# Tuning a minibinder against a Caulobacter phage tail terminator-like protein

The target is a phage tail terminator-like protein from an unclassified Caulobacter.

Target sequence: MSGTPEVAIMTALQAQLRTVDADMYDNRTARENVDFAAPAPTIAYQELTYAWATPGNVEKGASTFLQTGYLQILLRYPGGAGAGAALIRARAIRSAFRCPSSFTADGITTNISQTPQILAGYPDADGRYVVPVRVFFNAQLPN

Starting binder: DERRRLEDEFIELFDEFDDLIDSKGVSPDSPYAQAMRAIARMYEDYAESGGSPADLRELLAEIRRARRQLQ

In silico complex, binder last:
């Protein structure tokens, strides 16, 4: 792999996320720094962001380091329709990223480091019901 | 009211199915985990389309069937 190793982590996790619902992934997913128009208010979508932790415990002269972090999936569902659909989706994502599991892309194995966290739902500025899901990971990356 | 009761029942059974999958240590790629995700997609389609109580009863049958196969 000649590019950024973090892309391998993203590729592995997003390939697995696609297995949860390919239509949602392909057609209704907002990604960092990618143009996205939110669908009609009656149509759910999801938003992906990554939080990258400072690499820890890197030994001097080591050929690899441990990268940790989480993928945050904001499930943005139609407002006023109850919490059920969003929570069902959140549970499906948690099942797809059950700890322990791992996913490999471009020679890099990304490990699911803990049970994904489903956070409390809240209304967004557009009146949608938002449920955050955090998928915690680590991977040994080359220096 | 009937729609609401059926939706609540589905959500409860879905949560129980998720718990069962977790307790069995089932791989995310297993047919049971895939079935759970498929059922979640069916519910999404129901919710988006404004489906009927009959659609919900079919969903309930699907999740009960999937749960029986895993037990």

All structures here are computer models, and the binding effects are predicted from them rather than measured.

## Round 1: Arg41→Leu

Binder Arg41, on helix 2, hydrogen-bonds to the backbone of target Val20 and rests against target Asp21. The Leu41 binder is predicted to engage the target about as tightly as the running best, the starting design, which stays.

Leucine keeps the Asp21 contact but cannot make the hydrogen bond, while binder Glu48 gains a salt bridge to target Arg28. Either the hydrogen bond is worth little or such shifts make up for it.

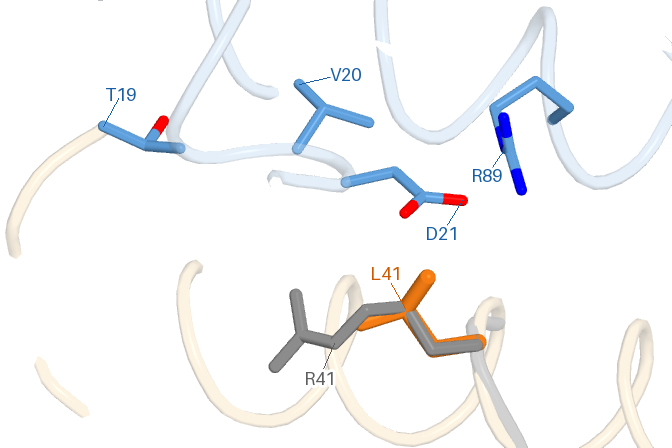
Arg41→Leu near target Val20 and Asp21, with the old side chain gray, the new one orange and target residues blue. These views use one predicted model apiece and draw its polar contacts as dashes; the text counts only contacts that most of the models share.

## Round 2: Tyr32→Phe

Binder Tyr32, on helix 2, has no lasting contact with the target. Tyr32→Phe has a neutral influence on predicted binding and is left out.

Phenylalanine makes no steady contact either, so the missing hydroxyl probably had no job at the interface.

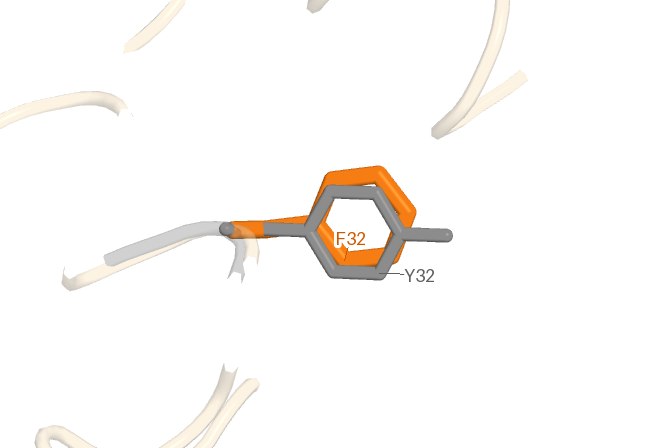
Tyr32→Phe, with no target residue near enough to draw.

## Round 3: Gly25→Tyr

Binder Gly25 sits in the loop after helix 1, its backbone hydrogen-bonded to target Arg98. With Gly25→Tyr, binding is expected to stay level with the running best, so glycine remains.

The backbone bond survives, and the ring finds no partner. Binder Arg37 gains a hydrogen bond to the backbone of target Thr19, with no apparent benefit.

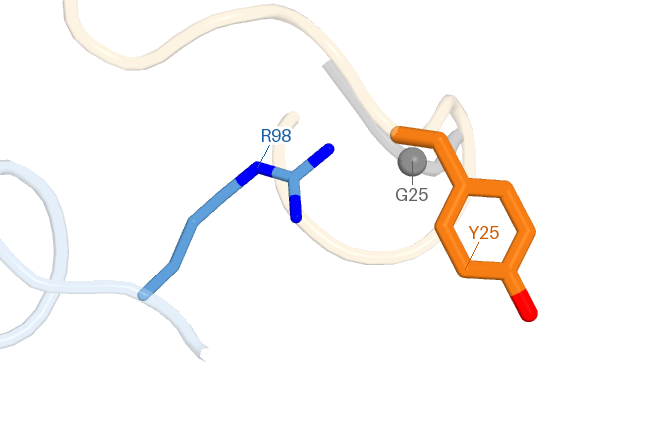
Gly25→Tyr beside target Arg98.

## Round 4: Val26→Ala

Next along the loop, binder Val26 also has a backbone hydrogen bond to target Arg98. The predicted outcome of Val26→Ala is an improvement, making this the running best.

Alanine has no steady target contact, but binder Asp18 now forms a salt bridge with Arg98. The smaller side chain may let the loop settle so that the arginine trades a backbone partner for a charged one.

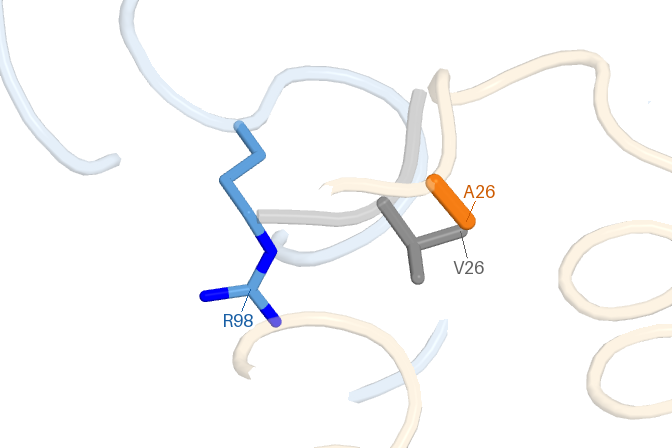
Val26→Ala beside target Arg98.

## Round 5: Asp18→Glu

Binder Asp18, on helix 1, forms salt bridges with target Arg91 and Arg98. With Asp18→Glu, predicted binding suffers, and aspartate stays.

Glutamate pairs with target Arg94 and gives up both former partners. The charge is unchanged, so reach is the likely problem: an extra methylene puts the carboxylate in a less useful place.

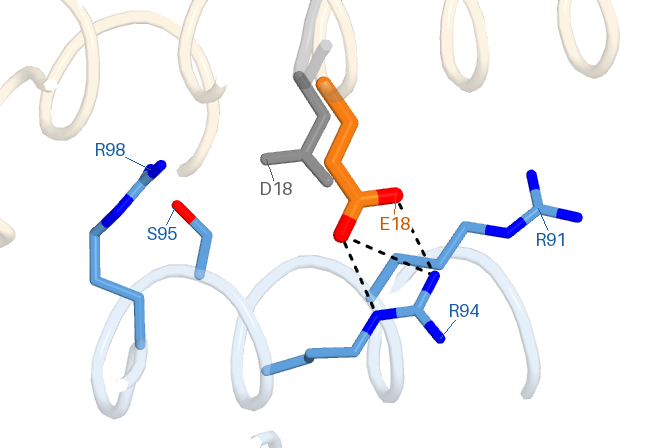
Asp18→Glu among target Arg91, Arg94, Ser95 and Arg98.

## Round 6: Asp29→Asn

Binder Asp29, in the loop, hydrogen-bonds to target Gln16. The binder bearing Asp29→Asn is predicted to engage the target more tightly than the running best, and replaces it.

Asparagine keeps that bond, and packing appears between binder Pro28 and target Phe103, binder Phe14 and target Ala92, and binder Tyr43 and target Gly84. A neutral amide plausibly costs less to bring against this uncharged patch than a carboxylate does.

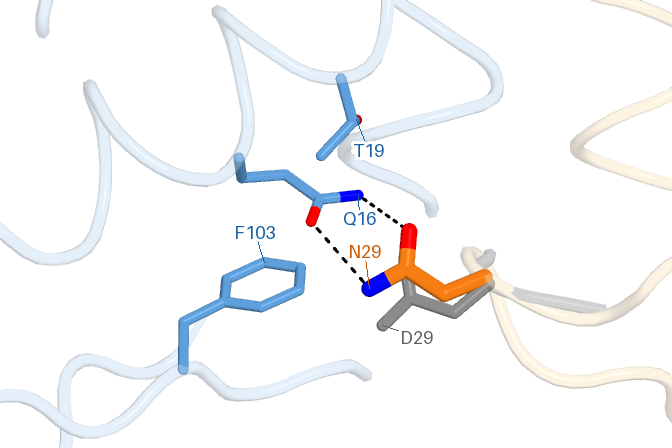
Asp29→Asn near target Gln16, Thr19 and Phe103.

## Round 7: Phe14→Val

Binder Phe14, on helix 1, lies against target Ile88, Arg91 and Ala92. In the model, Phe14→Val disfavors binding, so it is dropped.

Valine reaches only Ile88, and neighboring binder residues Ile11, Asp15 and Asp18 lose contacts too. New ones from helix 2 do not compensate. A large side chain seems necessary to cover this stretch of target helix.

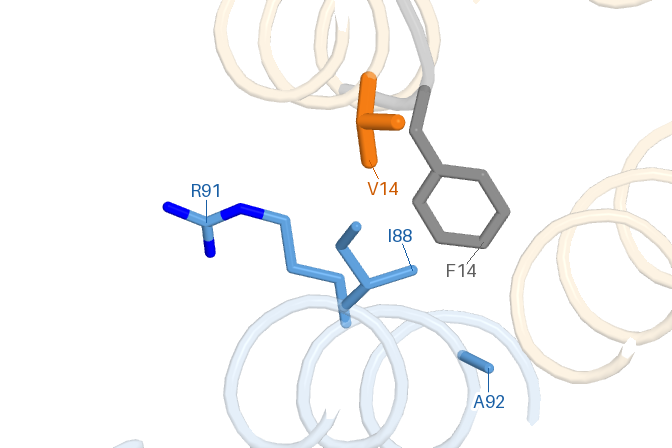
Phe14→Val facing target Ile88, Arg91 and Ala92.

## Round 8: Asp15→Glu and Pro28→Asn

Binder Asp15, on helix 1, forms salt bridges with target Arg91 and Arg94, while binder Pro28 in the loop touches target Ala96, Ser101 and Phe103. With both changes, binding is expected to increase over the running best, and both are carried forward.

Glu15 holds on to Arg91 but not Arg94. Asn28 still touches Ala96 and adds hydrogen bonds to its backbone and to Ser101, which proline's side chain cannot do. That is an appealing explanation, but the changes came together and neither can be credited alone.

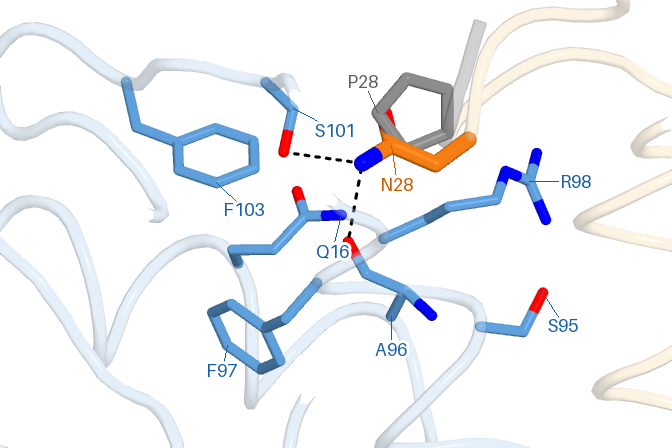
Pro28→Asn near target Ala96, Ser101 and Phe103.

## Round 9: Ile11→Val and Leu13→Val

On binder helix 1, Ile11 touches target Ile88, and Leu13 has no regular target contact. The computed outcome of this pair is a loss in binding, and neither change is kept.

Val11 still meets Ile88 and Val13 remains off the interface, so the contacts do not explain it. Valine is a poorer helix former, which might weaken the binder's own fold.

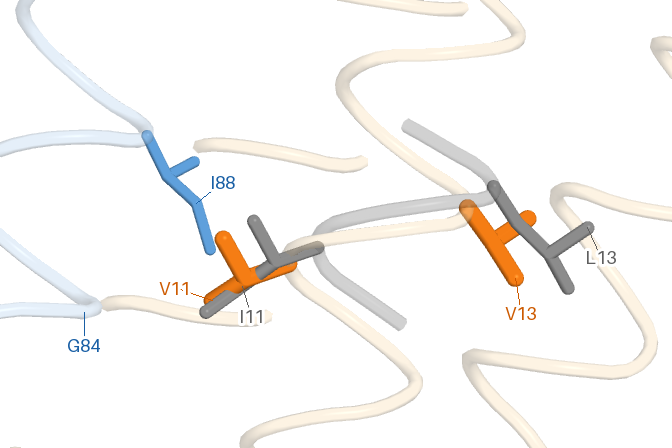
Ile11→Val and Leu13→Val, with target Gly84 and Ile88.

## Round 10: Met36→Phe and Gln69→Glu

Binder Met36, on helix 2, lies against target Arg91 and Ser95, while binder Gln69 on helix 3 has no steady partner on the target. Predicted binding is essentially unaffected by these changes, so the running best stands.

Phe36 touches only Ser95, Glu69 stays clear of the target, and binder Asp19 loses its salt bridge to Arg91. Position 36 appears to tolerate another large nonpolar residue.

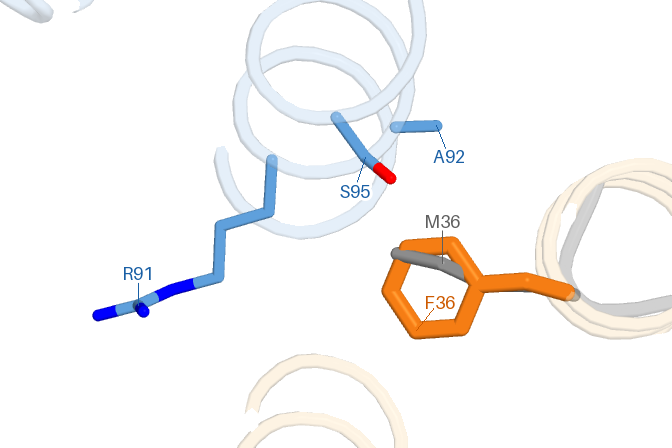
Met36→Phe near target Arg91, Ala92 and Ser95.

## Round 11: Ile11→Val and Met36→Phe

Here the binder changes at Ile11, which touches target Ile88, and Met36, which touches target Arg91 and Ser95. This variant is modelled to engage the target about as tightly as the running best and is not adopted.

Val11 only grazes Ile88, and Phe36 again meets Ser95. Since Val11 is tolerated here, suspicion for round 9 shifts toward Leu13→Val, though that change has not been tried alone.

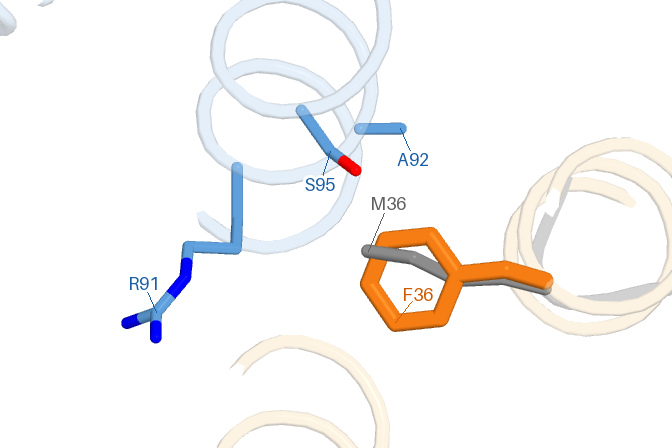
Met36→Phe with target Arg91, Ala92 and Ser95.

## Round 12: Phe14→Ala

In the running best, binder Phe14 covers target Ile88 and Arg91. Phe14→Ala is predicted to disfavor binding strongly, and phenylalanine stays.

The model can no longer place the binder with confidence, so there are no new contacts to read. With valine worse and alanine far worse, the trend suggests that this ring is a hydrophobic anchor.

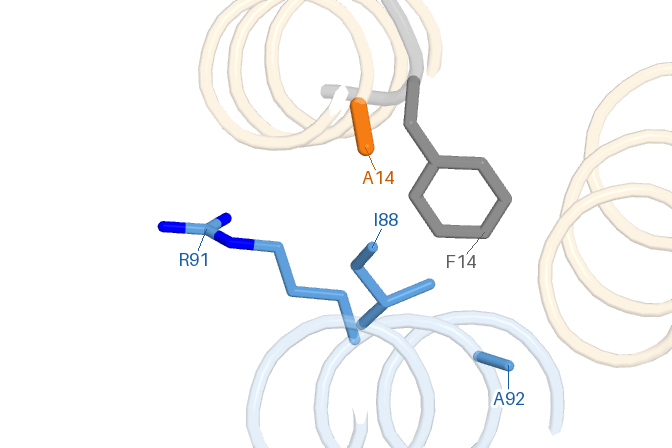
Phe14→Ala facing target Ile88, Arg91 and Ala92.

## Round 13: Asn28→Gln

Binder Asn28 rests on target Ala96 and hydrogen-bonds to that residue's backbone and to target Ser101. With Asn28→Gln, binding is expected to decrease relative to the running best, so asparagine is retained.

Glutamine touches target Ala96 and Phe103 but makes neither hydrogen bond, and binder Glu15 loses its salt bridge to target Arg91. The longer amide probably overshoots its partners, which supports a real role for Asn28.

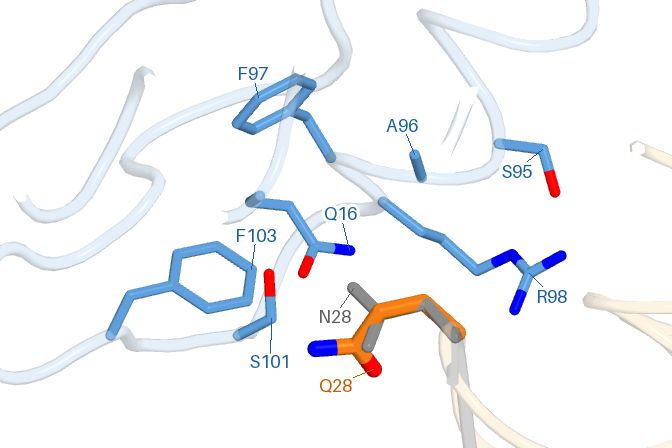
Asn28→Gln near target Ala96, Ser101 and Phe103.

## Round 14: Asp18→Asn and Ala40→Glu

Binder Asp18 now pairs with target Arg91 and Arg98 and hydrogen-bonds to target Ser95. Binder Ala40, on helix 2, just brushes target Ile88 and Ala92. The predicted outcome of changing both is a large loss, and the pair is discarded.

No reliable binding arrangement emerges. Asn18 removes a charge that faces arginines, and Glu40 puts a larger, charged group by a nonpolar patch. Either could be responsible, or both.

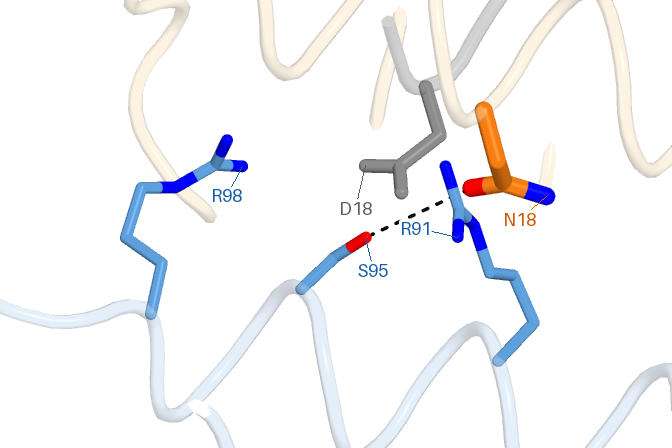
Asp18→Asn among target Arg91, Ser95 and Arg98.

## Round 15: Arg37→Met

Binder Arg37, on helix 2, hydrogen-bonds to target Thr19 and lies along target Val20 and Ala96. With Arg37→Met, computed binding suffers, so arginine remains.

Methionine keeps the packing and adds target Ala92, but the hydrogen bond goes, and binder Met36 loses touch with target Arg91 and Ser95. The site seems to use arginine's polar tip as well as its greasy stem.

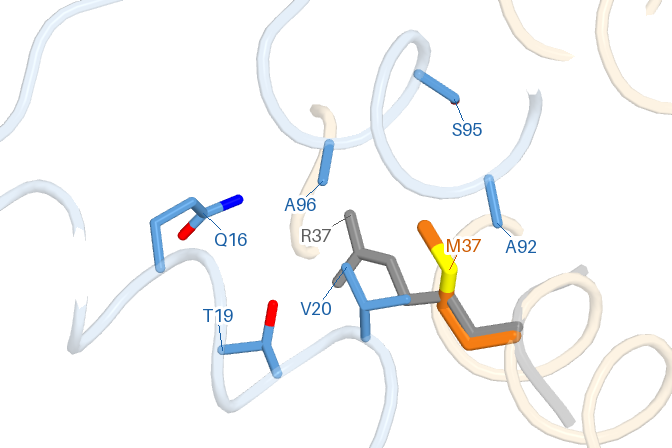
Arg37→Met near target Thr19, Val20, Ala92 and Ala96.

## Round 16: Asn29→Leu and Ala47→Tyr

Binder Asn29 hydrogen-bonds to target Gln16, and binder Ala47 on helix 2 makes only glancing contact with target Ala85. The binder bearing both changes is predicted to engage the target far less tightly than the running best, and is set aside.

Leu29 has no lasting contact. Tyr47 spreads over target Tyr77, Pro78, Ala81 and Ala85, while binder Ile11, Glu15 and Asp18 lose some existing interactions. The missing Gln16 bond or a shift forced by the bulky ring could be at fault. Extra packing does not guarantee a gain.

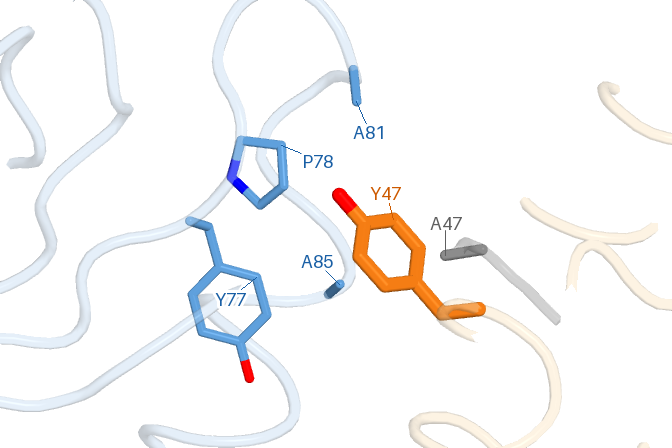
Ala47→Tyr against target Tyr77, Pro78, Ala81 and Ala85.

## Round 17: Ile21→Tyr and Asn29→Gln

Binder Ile21, on helix 1, skims target Arg98, and binder Asn29 has its hydrogen bond to target Gln16. Together these changes strongly disfavor binding in the model, and neither is kept.

Tyr21 presses against target Ser95 and Arg98, and binder Asp18 switches its salt bridge from Arg98 to target Arg94. Gln29 hardly reaches Gln16. As in round 16, a lost Gln16 bond comes with a new bulky ring, so the causes cannot be separated.

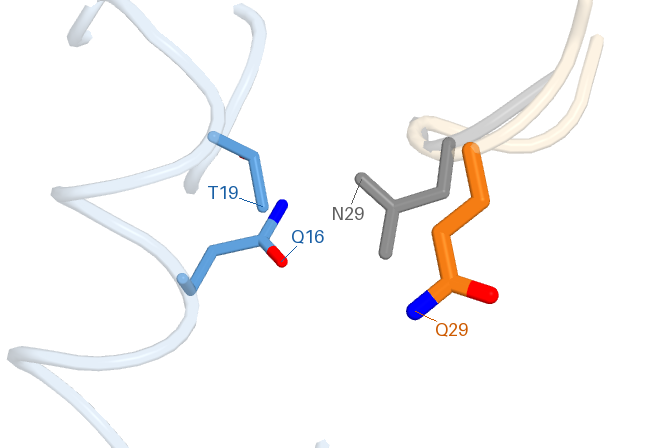
Asn29→Gln near target Gln16 and Thr19.

## Round 18: Met36→Asp

Binder Met36 sits against target Arg91 and Ser95. With Met36→Asp, binding is expected to fall far below that of the running best, so methionine stays.

Aspartate makes only faint contact with target Ala92 and Ser95 and forms no salt bridge to Arg91. Binder Asp18 also loses its Ser95 and Arg98 bonds. Given that phenylalanine was tolerated, this position likely needs nonpolar bulk, and a short acid may disturb the charge pairs next door.

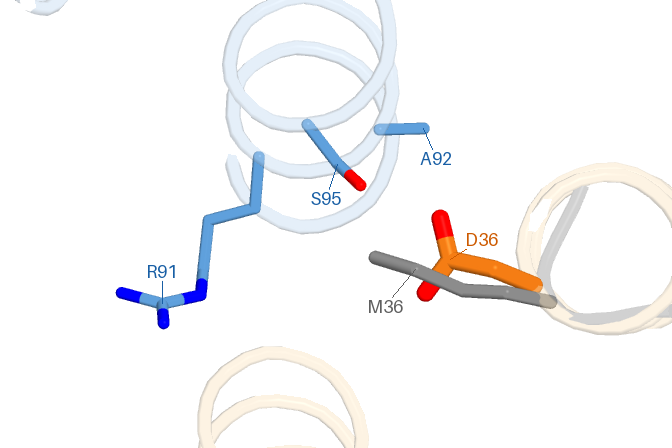
Met36→Asp near target Arg91, Ala92 and Ser95.

## Round 19: Arg41→Leu and Glu44→Leu

On binder helix 2, Arg41 touches target Asp21 and hydrogen-bonds to the backbone of target Val20. Binder Glu44 forms salt bridges with target Arg28 and Arg89 and a hydrogen bond with target Tyr77, but also lies near the like charge of Asp21. The predicted outcome of the pair is an improvement, and it becomes the running best.

Leu41 keeps the Asp21 contact, and Leu44 settles against target Ala85, Ile88 and Arg89. Nonpolar packing and relief of charge repulsion may outweigh the lost polar bonds. Arg41→Leu was neutral in round 1, which points toward Leu44, but that was on a different background and the two may cooperate.

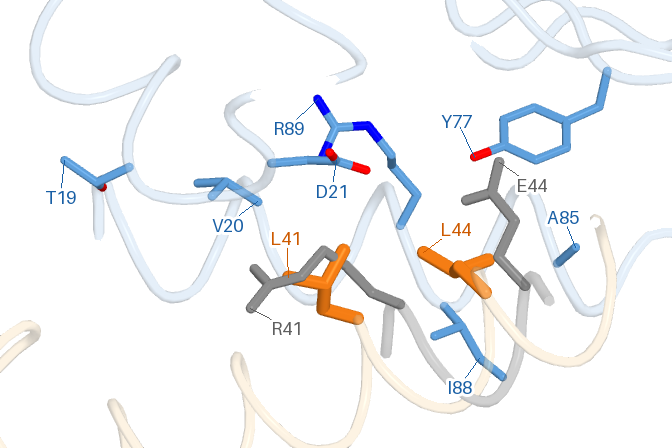
Glu44→Leu and Arg41→Leu near target Asp21, Tyr77, Ala85, Ile88 and Arg89.

## The overall best design

The best design carries Asp15→Glu, Val26→Ala, Pro28→Asn, Asp29→Asn, Arg41→Leu and Glu44→Leu. It is predicted to bind far better than the starting binder, with a confidently modelled interface.

Final binder: DERRRLEDEFIELFEEFDDLIDSKGASNNSPYAQAMRAIALMYLDYAESGGSPADLRELLAEIRRARRQLQ

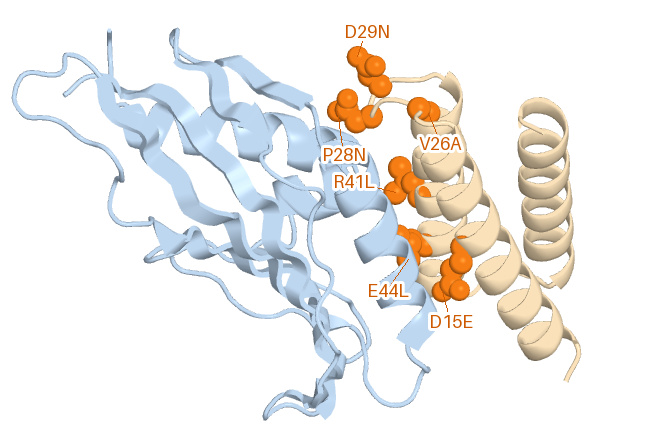
The final complex, with the target pale blue, the binder pale orange and the changed side chains as orange spheres.

## What this target wants from a binder

The predictions favor nonpolar cover around target Ile88. Binder Phe14 is the clearest anchor, joined by Phe10, Tyr43 and Leu44. Binder position 36 does best with a large nonpolar residue such as methionine or phenylalanine.

They also favor acids facing target Arg91, Arg94 and Arg98. Binder Asp18 is central and does better than glutamate, with Asp19 and Asp22 supplying further salt bridges.

In the binder's loop, the favored residues are a small one at 26 and short, neutral amides at 28 and 29, near target Ala96 and Gln16. Binder Arg37 appears useful for combining packing with hydrogen bonding, which in the final model involves target Ser95.

The predictions argue against shrinking binder Phe14, lengthening Asp18 or Asn28, placing an acid at 36, or removing the polar tip at 37. Rings at binder positions 21 and 47 and an acid at 40 also deserve caution, although each was tried only alongside another change.